# Editing a minibinder against a peptidase C51 domain

The target is a peptidase C51 domain-containing protein from Chromatiaceae.

Target sequence: MGLKWQCVEFARRWLVERRGLDFASVATAADIWDEVQVYRDLEDGREWLVTSHPNGSPLPPKPGDLFVYGRGYRGTGHVAVVVEVAKDRGWLAIAEQNFDNRPWPGTYARRLPLVRHTGVSGVGWWVLDAYLIGWKRAVDPGLAE

Starting binder sequence: MTFEEKKRRVEAALAFFRAVLAEGDESSEIRESIEKLIARLEEALEGAERATSERRRRYFERSIDRLLELAIVLEDELRRR

In silico complex, binder last:
């Protein structure tokens, strides 16, 4: 029985250490989807807009995105960090704290199938993992201009 | 789509995925994806059938809708192989 916030705190720590960004507290991992709309830049206090891309989005995942899972996943949801994307080989890798309570993904990263699918609504990118809502992405304020 | 239509679609997907697993030709990542999806579809269908309120029933029916979207993509991928 692990702590229900282990995955959230892993994702926060990853963003803090690798990107210098932080996000406000949430009650559960699933709440990240609707509640996290900005990250705070720890160096200068600027807020970075966080955009939401549902699974099946025309914009594929990128390294640094957060994968957010809905409450169907253990009642509280789950969150993981995208660390590598191999679109042409049909997979991506996520880092998460779901195994052995390790604080870092340095010992392993889990691969997930990533598929480009043409449906009735057009082309979309699907990650084949149940209950994944989609991916959250920080937008550099300089690039939004 | 009525609940009975959703149930029939879930049952068809489960039958297909179980048949694919029985053949044993898929990579470990695809097999894991299939196994997870089966479990979640079964859980959502059971939840919808046992729900004691309309709010709870609708929650599980929406879960089925999302899982079936993923199931269609996975079925198409598996048939391409």

All structures and outcomes here are computed predictions, not measurements.

## Trial 1: A44->Y/E69->T

What does A44->Y/E69->T do to the starting binder, the first template?

Prediction: The pair is computed to be strongly unfavorable. In the template, A44 on helix 2 grazes target Y131, and E69 on helix 3 rests against target W126. The variant cannot be placed reliably. Tyrosine may crowd the interface, or threonine may be too short to cover the tryptophan.

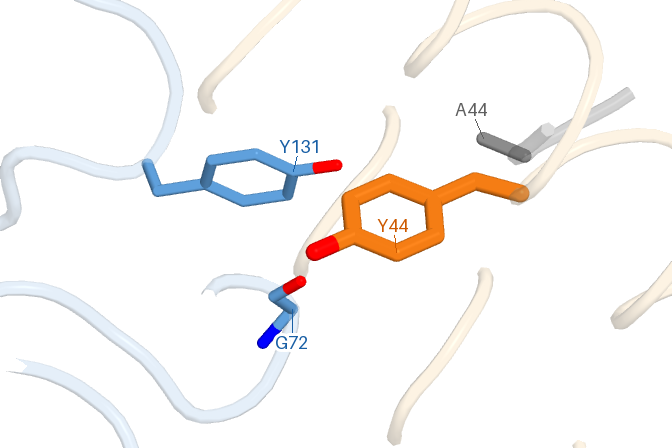
A44->Y near target G72 and Y131, with the old side chain gray, the new one orange and target residues blue. Each close-up shows one of several predicted models, with close polar atoms joined by dashes; some don't hold up in repeat predictions, and the text doesn't count them.

## Trial 2: E29->W/L70->N

How does the binder respond to E29->W/L70->N?

Prediction: Binding is predicted to be about the same, so the template stays. On helix 2, W29 gives up glutamate's salt bridge to target R111 but spreads over target G90, W91, R111 and P113. On helix 3, N70 meets target L128, as leucine does. The wider aromatic contact may offset the losses, which include binder I30's packing against target P113.

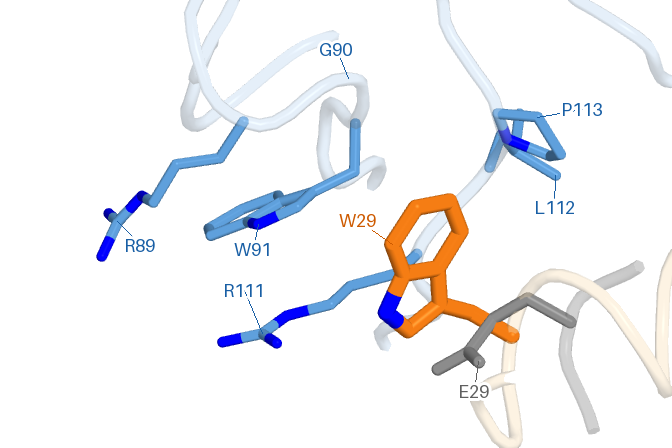
E29->W beside target G90, W91, R111 and P113.

## Trial 3: E43->V

Does E43->V, on helix 2, make a difference?

Prediction: The variant is predicted to bind worse and is dropped. Neither side chain touches the target consistently, so contacts do not explain this. Valine's lower helix propensity or the lost charge could contribute.

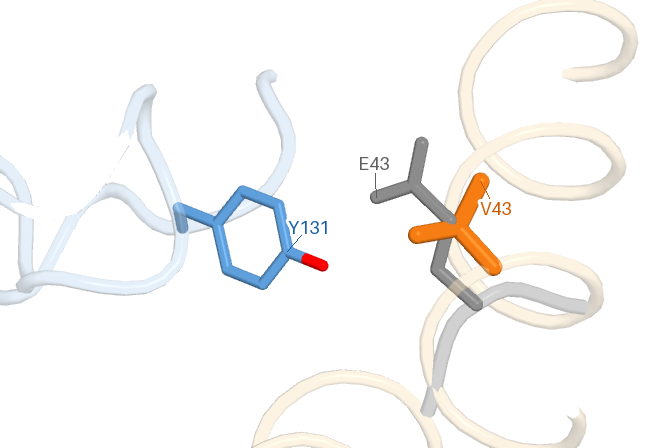
E43->V with target Y131.

## Trial 4: F16->L/E61->L

What follows from F16->L/E61->L, on helices 1 and 3?

Prediction: The pair is computed to be neutral, leaving the template unchanged. Neither position has a lasting contact with the target before or after, which may explain the tolerance.

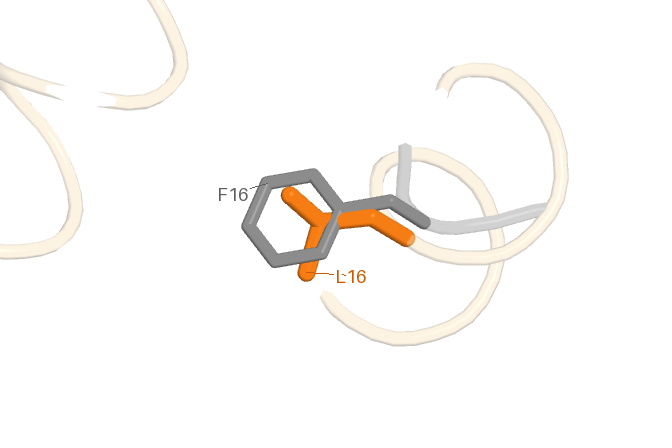
F16->L, with no target residue near enough to draw.

## Trial 5: S33->W/V73->Y

How do the aromatic side chains of S33->W/V73->Y fare?

Prediction: This design is predicted to bind far worse. The template's S33, on helix 2, hydrogen-bonds to the backbone of target L128, while V73, on helix 3, nestles against target H117, W126 and L128. No dependable binding arrangement emerges for the variant, suggesting that at least one site lacks room for a ring.

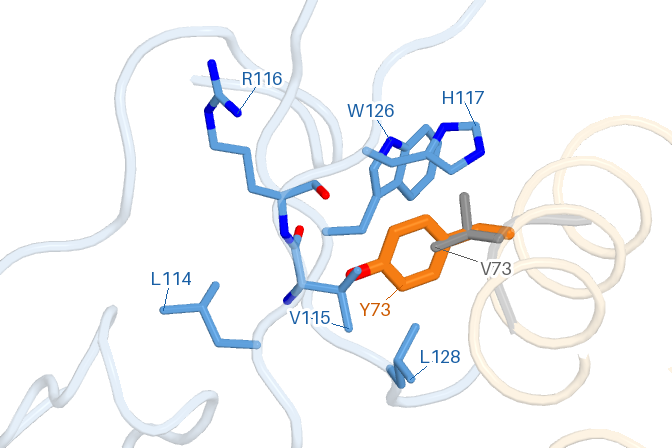
V73->Y laid onto the template's pose, near target V115, H117, W126 and L128.

## Trial 6: I30->V

What happens when I30->V trims a side chain on helix 2?

Prediction: Computed binding is essentially unchanged, and the edit is not kept. Valine preserves isoleucine's contact with target P113, which binder S33 now also touches. The salt bridge between binder K36 and target D129 disappears, hinting that it is dispensable.

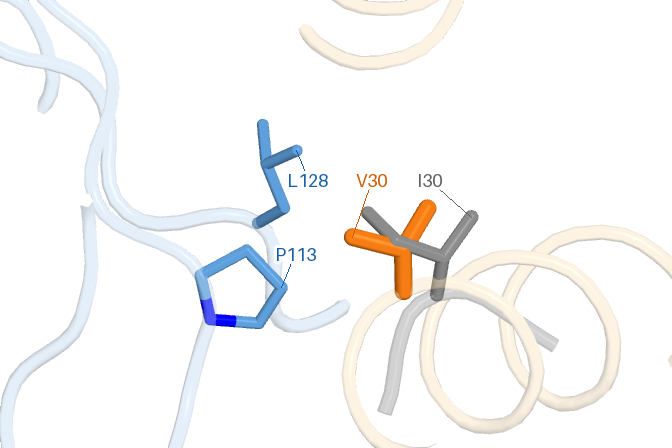
I30->V beside target P113 and L128.

## Trial 7: K36->E/L70->Q

What is the effect of K36->E/L70->Q?

Prediction: The combination is computed to be unfavorable. Reversing the charge at position 36, on helix 2, removes the salt bridge to target D129 and leaves only a faint contact with target A130. Q70 exchanges leucine's packing against target L128 for a hydrogen bond to the backbone of D129. Repulsion between the acids or lost nonpolar contact could be responsible.

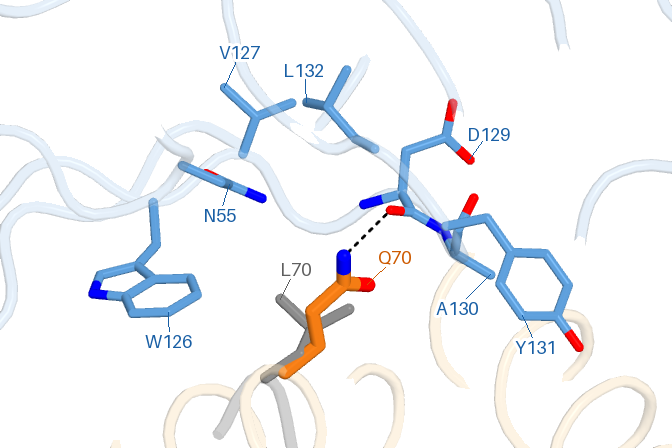
L70->Q near target W126, D129, A130 and Y131.

## Trial 8: L74->T

How much does L74->T, on helix 3, matter?

Prediction: The edit is computed to be strongly favorable, and this design becomes the template. Both leucine and threonine only brush target L128, so the contacts leave the large gain unexplained. A smaller, more polar side chain might let the helix settle more comfortably against the target.

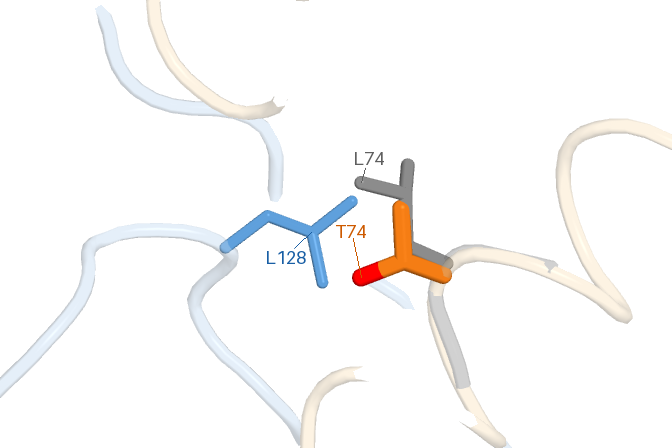
L74->T beside target L128.

## Trial 9: S33->Y/L37->K

With T74 in place, what does S33->Y/L37->K do?

Prediction: The binder is predicted to bind far worse. In the template, S33 both touches target L128 and hydrogen-bonds to its backbone, while L37, one turn along, skims target A130. The variant's placement is uncertain. Tyrosine may block close approach, or lysine may bring a charge into a poorly hydrated spot.

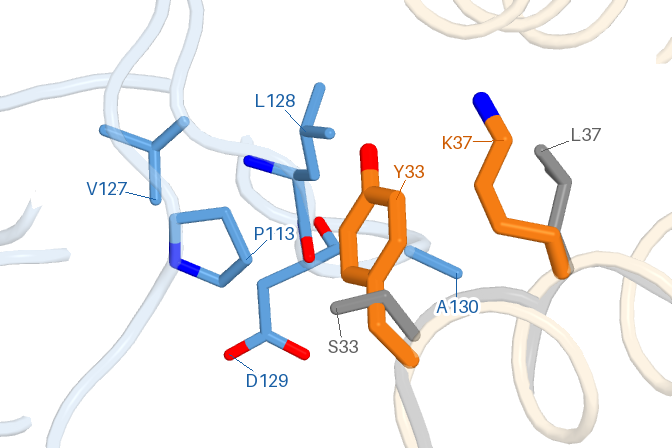
S33->Y/L37->K laid onto the template's pose, near target P113, L128, D129 and A130.

## Trial 10: V73->Q/T74->F

What comes of the neighboring edits V73->Q/T74->F?

Prediction: Together they are computed to be highly unfavorable. The template's V73 lies against target H117 and W126, with T74 just reaching target L128, whereas the variant yields no trustworthy complex. Bulk at position 74 could be costly, in keeping with threonine's advantage over leucine, but so could replacing compact valine with a longer, polar glutamine.

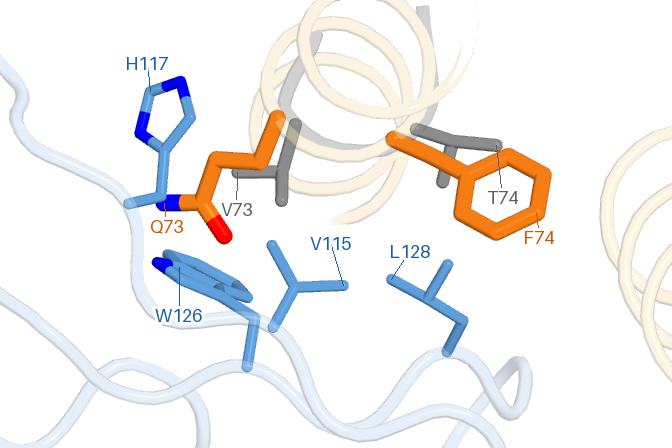
V73->Q/T74->F laid onto the template's pose, near target V115, H117, W126 and L128.

## Trial 11: K36->R/E77->H

How does K36->R/E77->H compare with the template?

Prediction: It is predicted to bind better, and both edits carry forward. R36 keeps the salt bridge to target D129, still near the like-charged target R110. H77, on helix 3, keeps glutamate's contact with target V115. Elsewhere, binder S33 and S63 gain packing against target P113 and Y131 respectively, and binder Y59 hydrogen-bonds to the backbone of target R71. A largely uncharged histidine may suit the nonpolar valine, though neither edit can be credited alone.

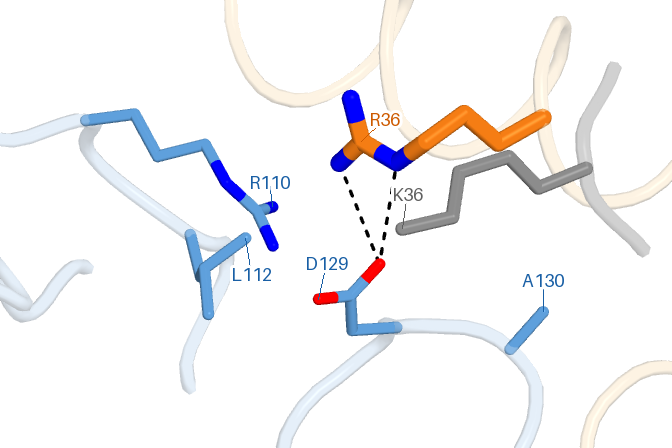
K36->R near target R110, L112, D129 and A130.

## Trial 12: R36->Y/E69->L

What if R36->Y/E69->L removes two charges?

Prediction: The exchange is computed to be roughly neutral and is not adopted. Y36 trades the salt bridge for packing against target Y73 and A130, and L69 covers target W126 as glutamate does. Binder Y59 and S63 lose their newly gained contacts, so the changes may cancel.

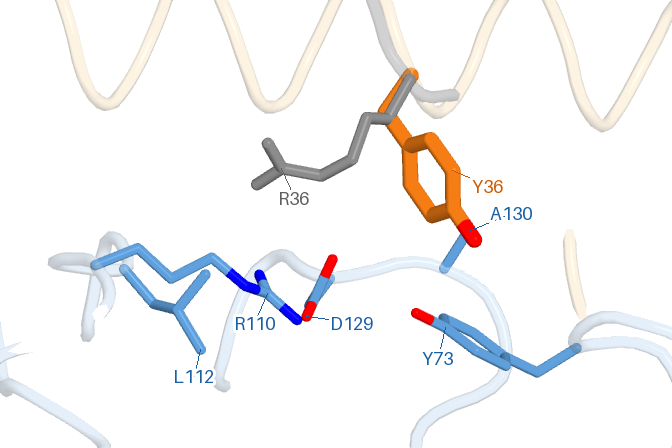
R36->Y near target Y73, R110, D129 and A130.

## Trial 13: A44->N/S63->K

Where does A44->N/S63->K, on helices 2 and 3, lead?

Prediction: The pair is computed to be favorable and joins the template. Both old side chains touch target Y131, alanine only lightly, while neither new one holds a target contact. The benefit therefore seems indirect. Binder R36 now leans on target Y131, binder L37 meets target A130, and binder R66 hydrogen-bonds to the backbone of target N55. These gains may outweigh contacts lost by binder S33, Y59 and L67.

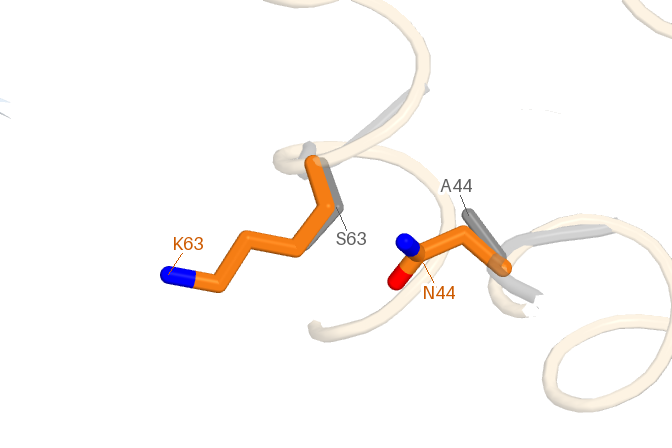
A44->N/S63->K with the old binder laid onto the new pose and no target residue near enough to draw.

## Trial 14: S33->N/H77->F

How does the interface take S33->N/H77->F?

Prediction: The result is computed to be unfavorable. N33 retains the hydrogen bond to the backbone of target L128 but loses serine's packing there. F77 extends beyond target V115 to target P113 and L128, while binder E29 and I30 lose their hold on P113. Either larger side chain may be nudging helix 2 away.

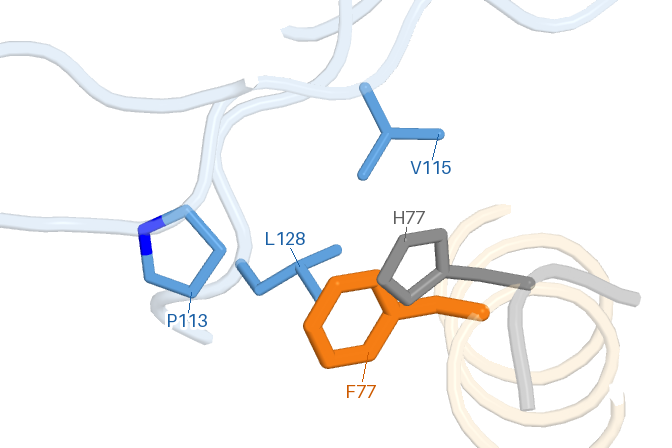
H77->F beside target P113, V115 and L128.

## Trial 15: R36->N

What does R36->N do on its own?

Prediction: The variant is predicted to bind about equally well, and the template keeps arginine. Asparagine loses the salt bridge to target D129 but still rests against target Y131. This isolated edit suggests that position 36 does not need a positive charge.

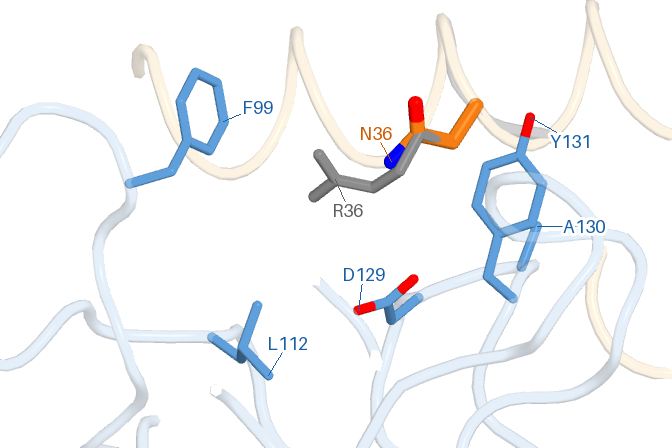
R36->N near target F99, D129, A130 and Y131.

## Trial 16: E29->K/R40->F

What results from E29->K/R40->F, both on helix 2?

Prediction: This variant is predicted to bind far worse. Position 29 moves from target P113 to target R111, bringing positive charges together. F40 keeps arginine's contacts with target A130 and Y131, but its surroundings shift: binder N44 and L67 engage Y131, while the contacts gained by binder R36, L37 and R66 in trial 13 vanish. Repulsion, rearrangement or both may be to blame.

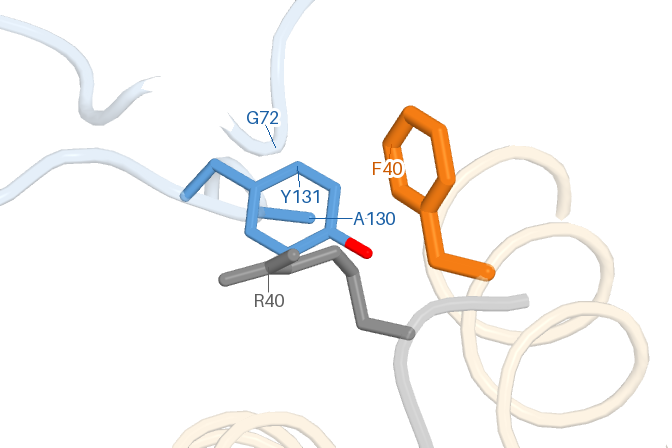
R40->F near target G72, A130 and Y131.

## The resulting design

The best design overall is the template from trial 13, carrying K36->R/A44->N/S63->K/L74->T/E77->H. It is predicted to bind far better than the start, with a confidently modelled interface.

Final sequence: MTFEEKKRRVEAALAFFRAVLAEGDESSEIRESIERLIARLEENLEGAERATSERRRRYFERKIDRLLELAIVTEDHLRRR

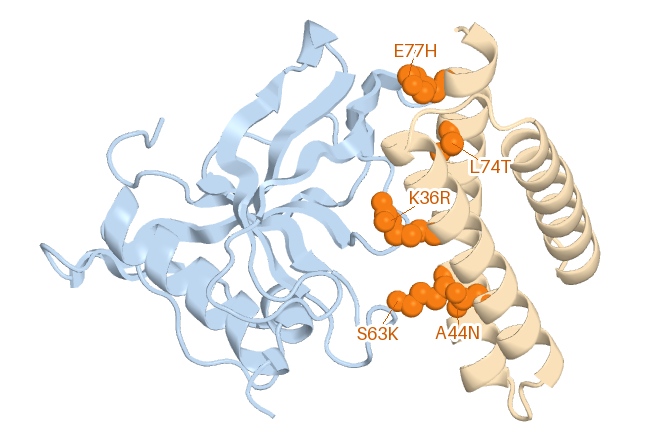
The whole final complex, with the target pale blue, the binder pale orange and side chains that differ from the start as orange spheres.

## What this target wants from a binder

The predictions favor two helices lying across the target's strands and its L128 to Y131 loop. On binder helix 2, E29 and I30 cover target P113, S33 hydrogen-bonds to the backbone of target L128, and R36, L37 and R40 hold target D129 to Y131. On helix 3, E69, L70, V73 and H77 cover the largely nonpolar surface around target V115, W126 and L128, flanked by hydrogen bonds from binder R66 and D76 to target N55 and H117.

Compact side chains appear preferable at binder positions 33, 73 and 74, with threonine at 74 giving the only gain traceable to a single edit. R36 with H77, and N44 with K63, are favored as pairs. Position 30 accepts valine and position 36 accepts asparagine, so the salt bridge seems optional.

The predictions argue against valine at binder position 43, despite its lack of steady contacts. On evidence from paired edits only, they also discourage aromatic bulk at 33, 40, 44, 73 and 74, phenylalanine at 77, lysine at 37 and charge reversal at 29 or 36.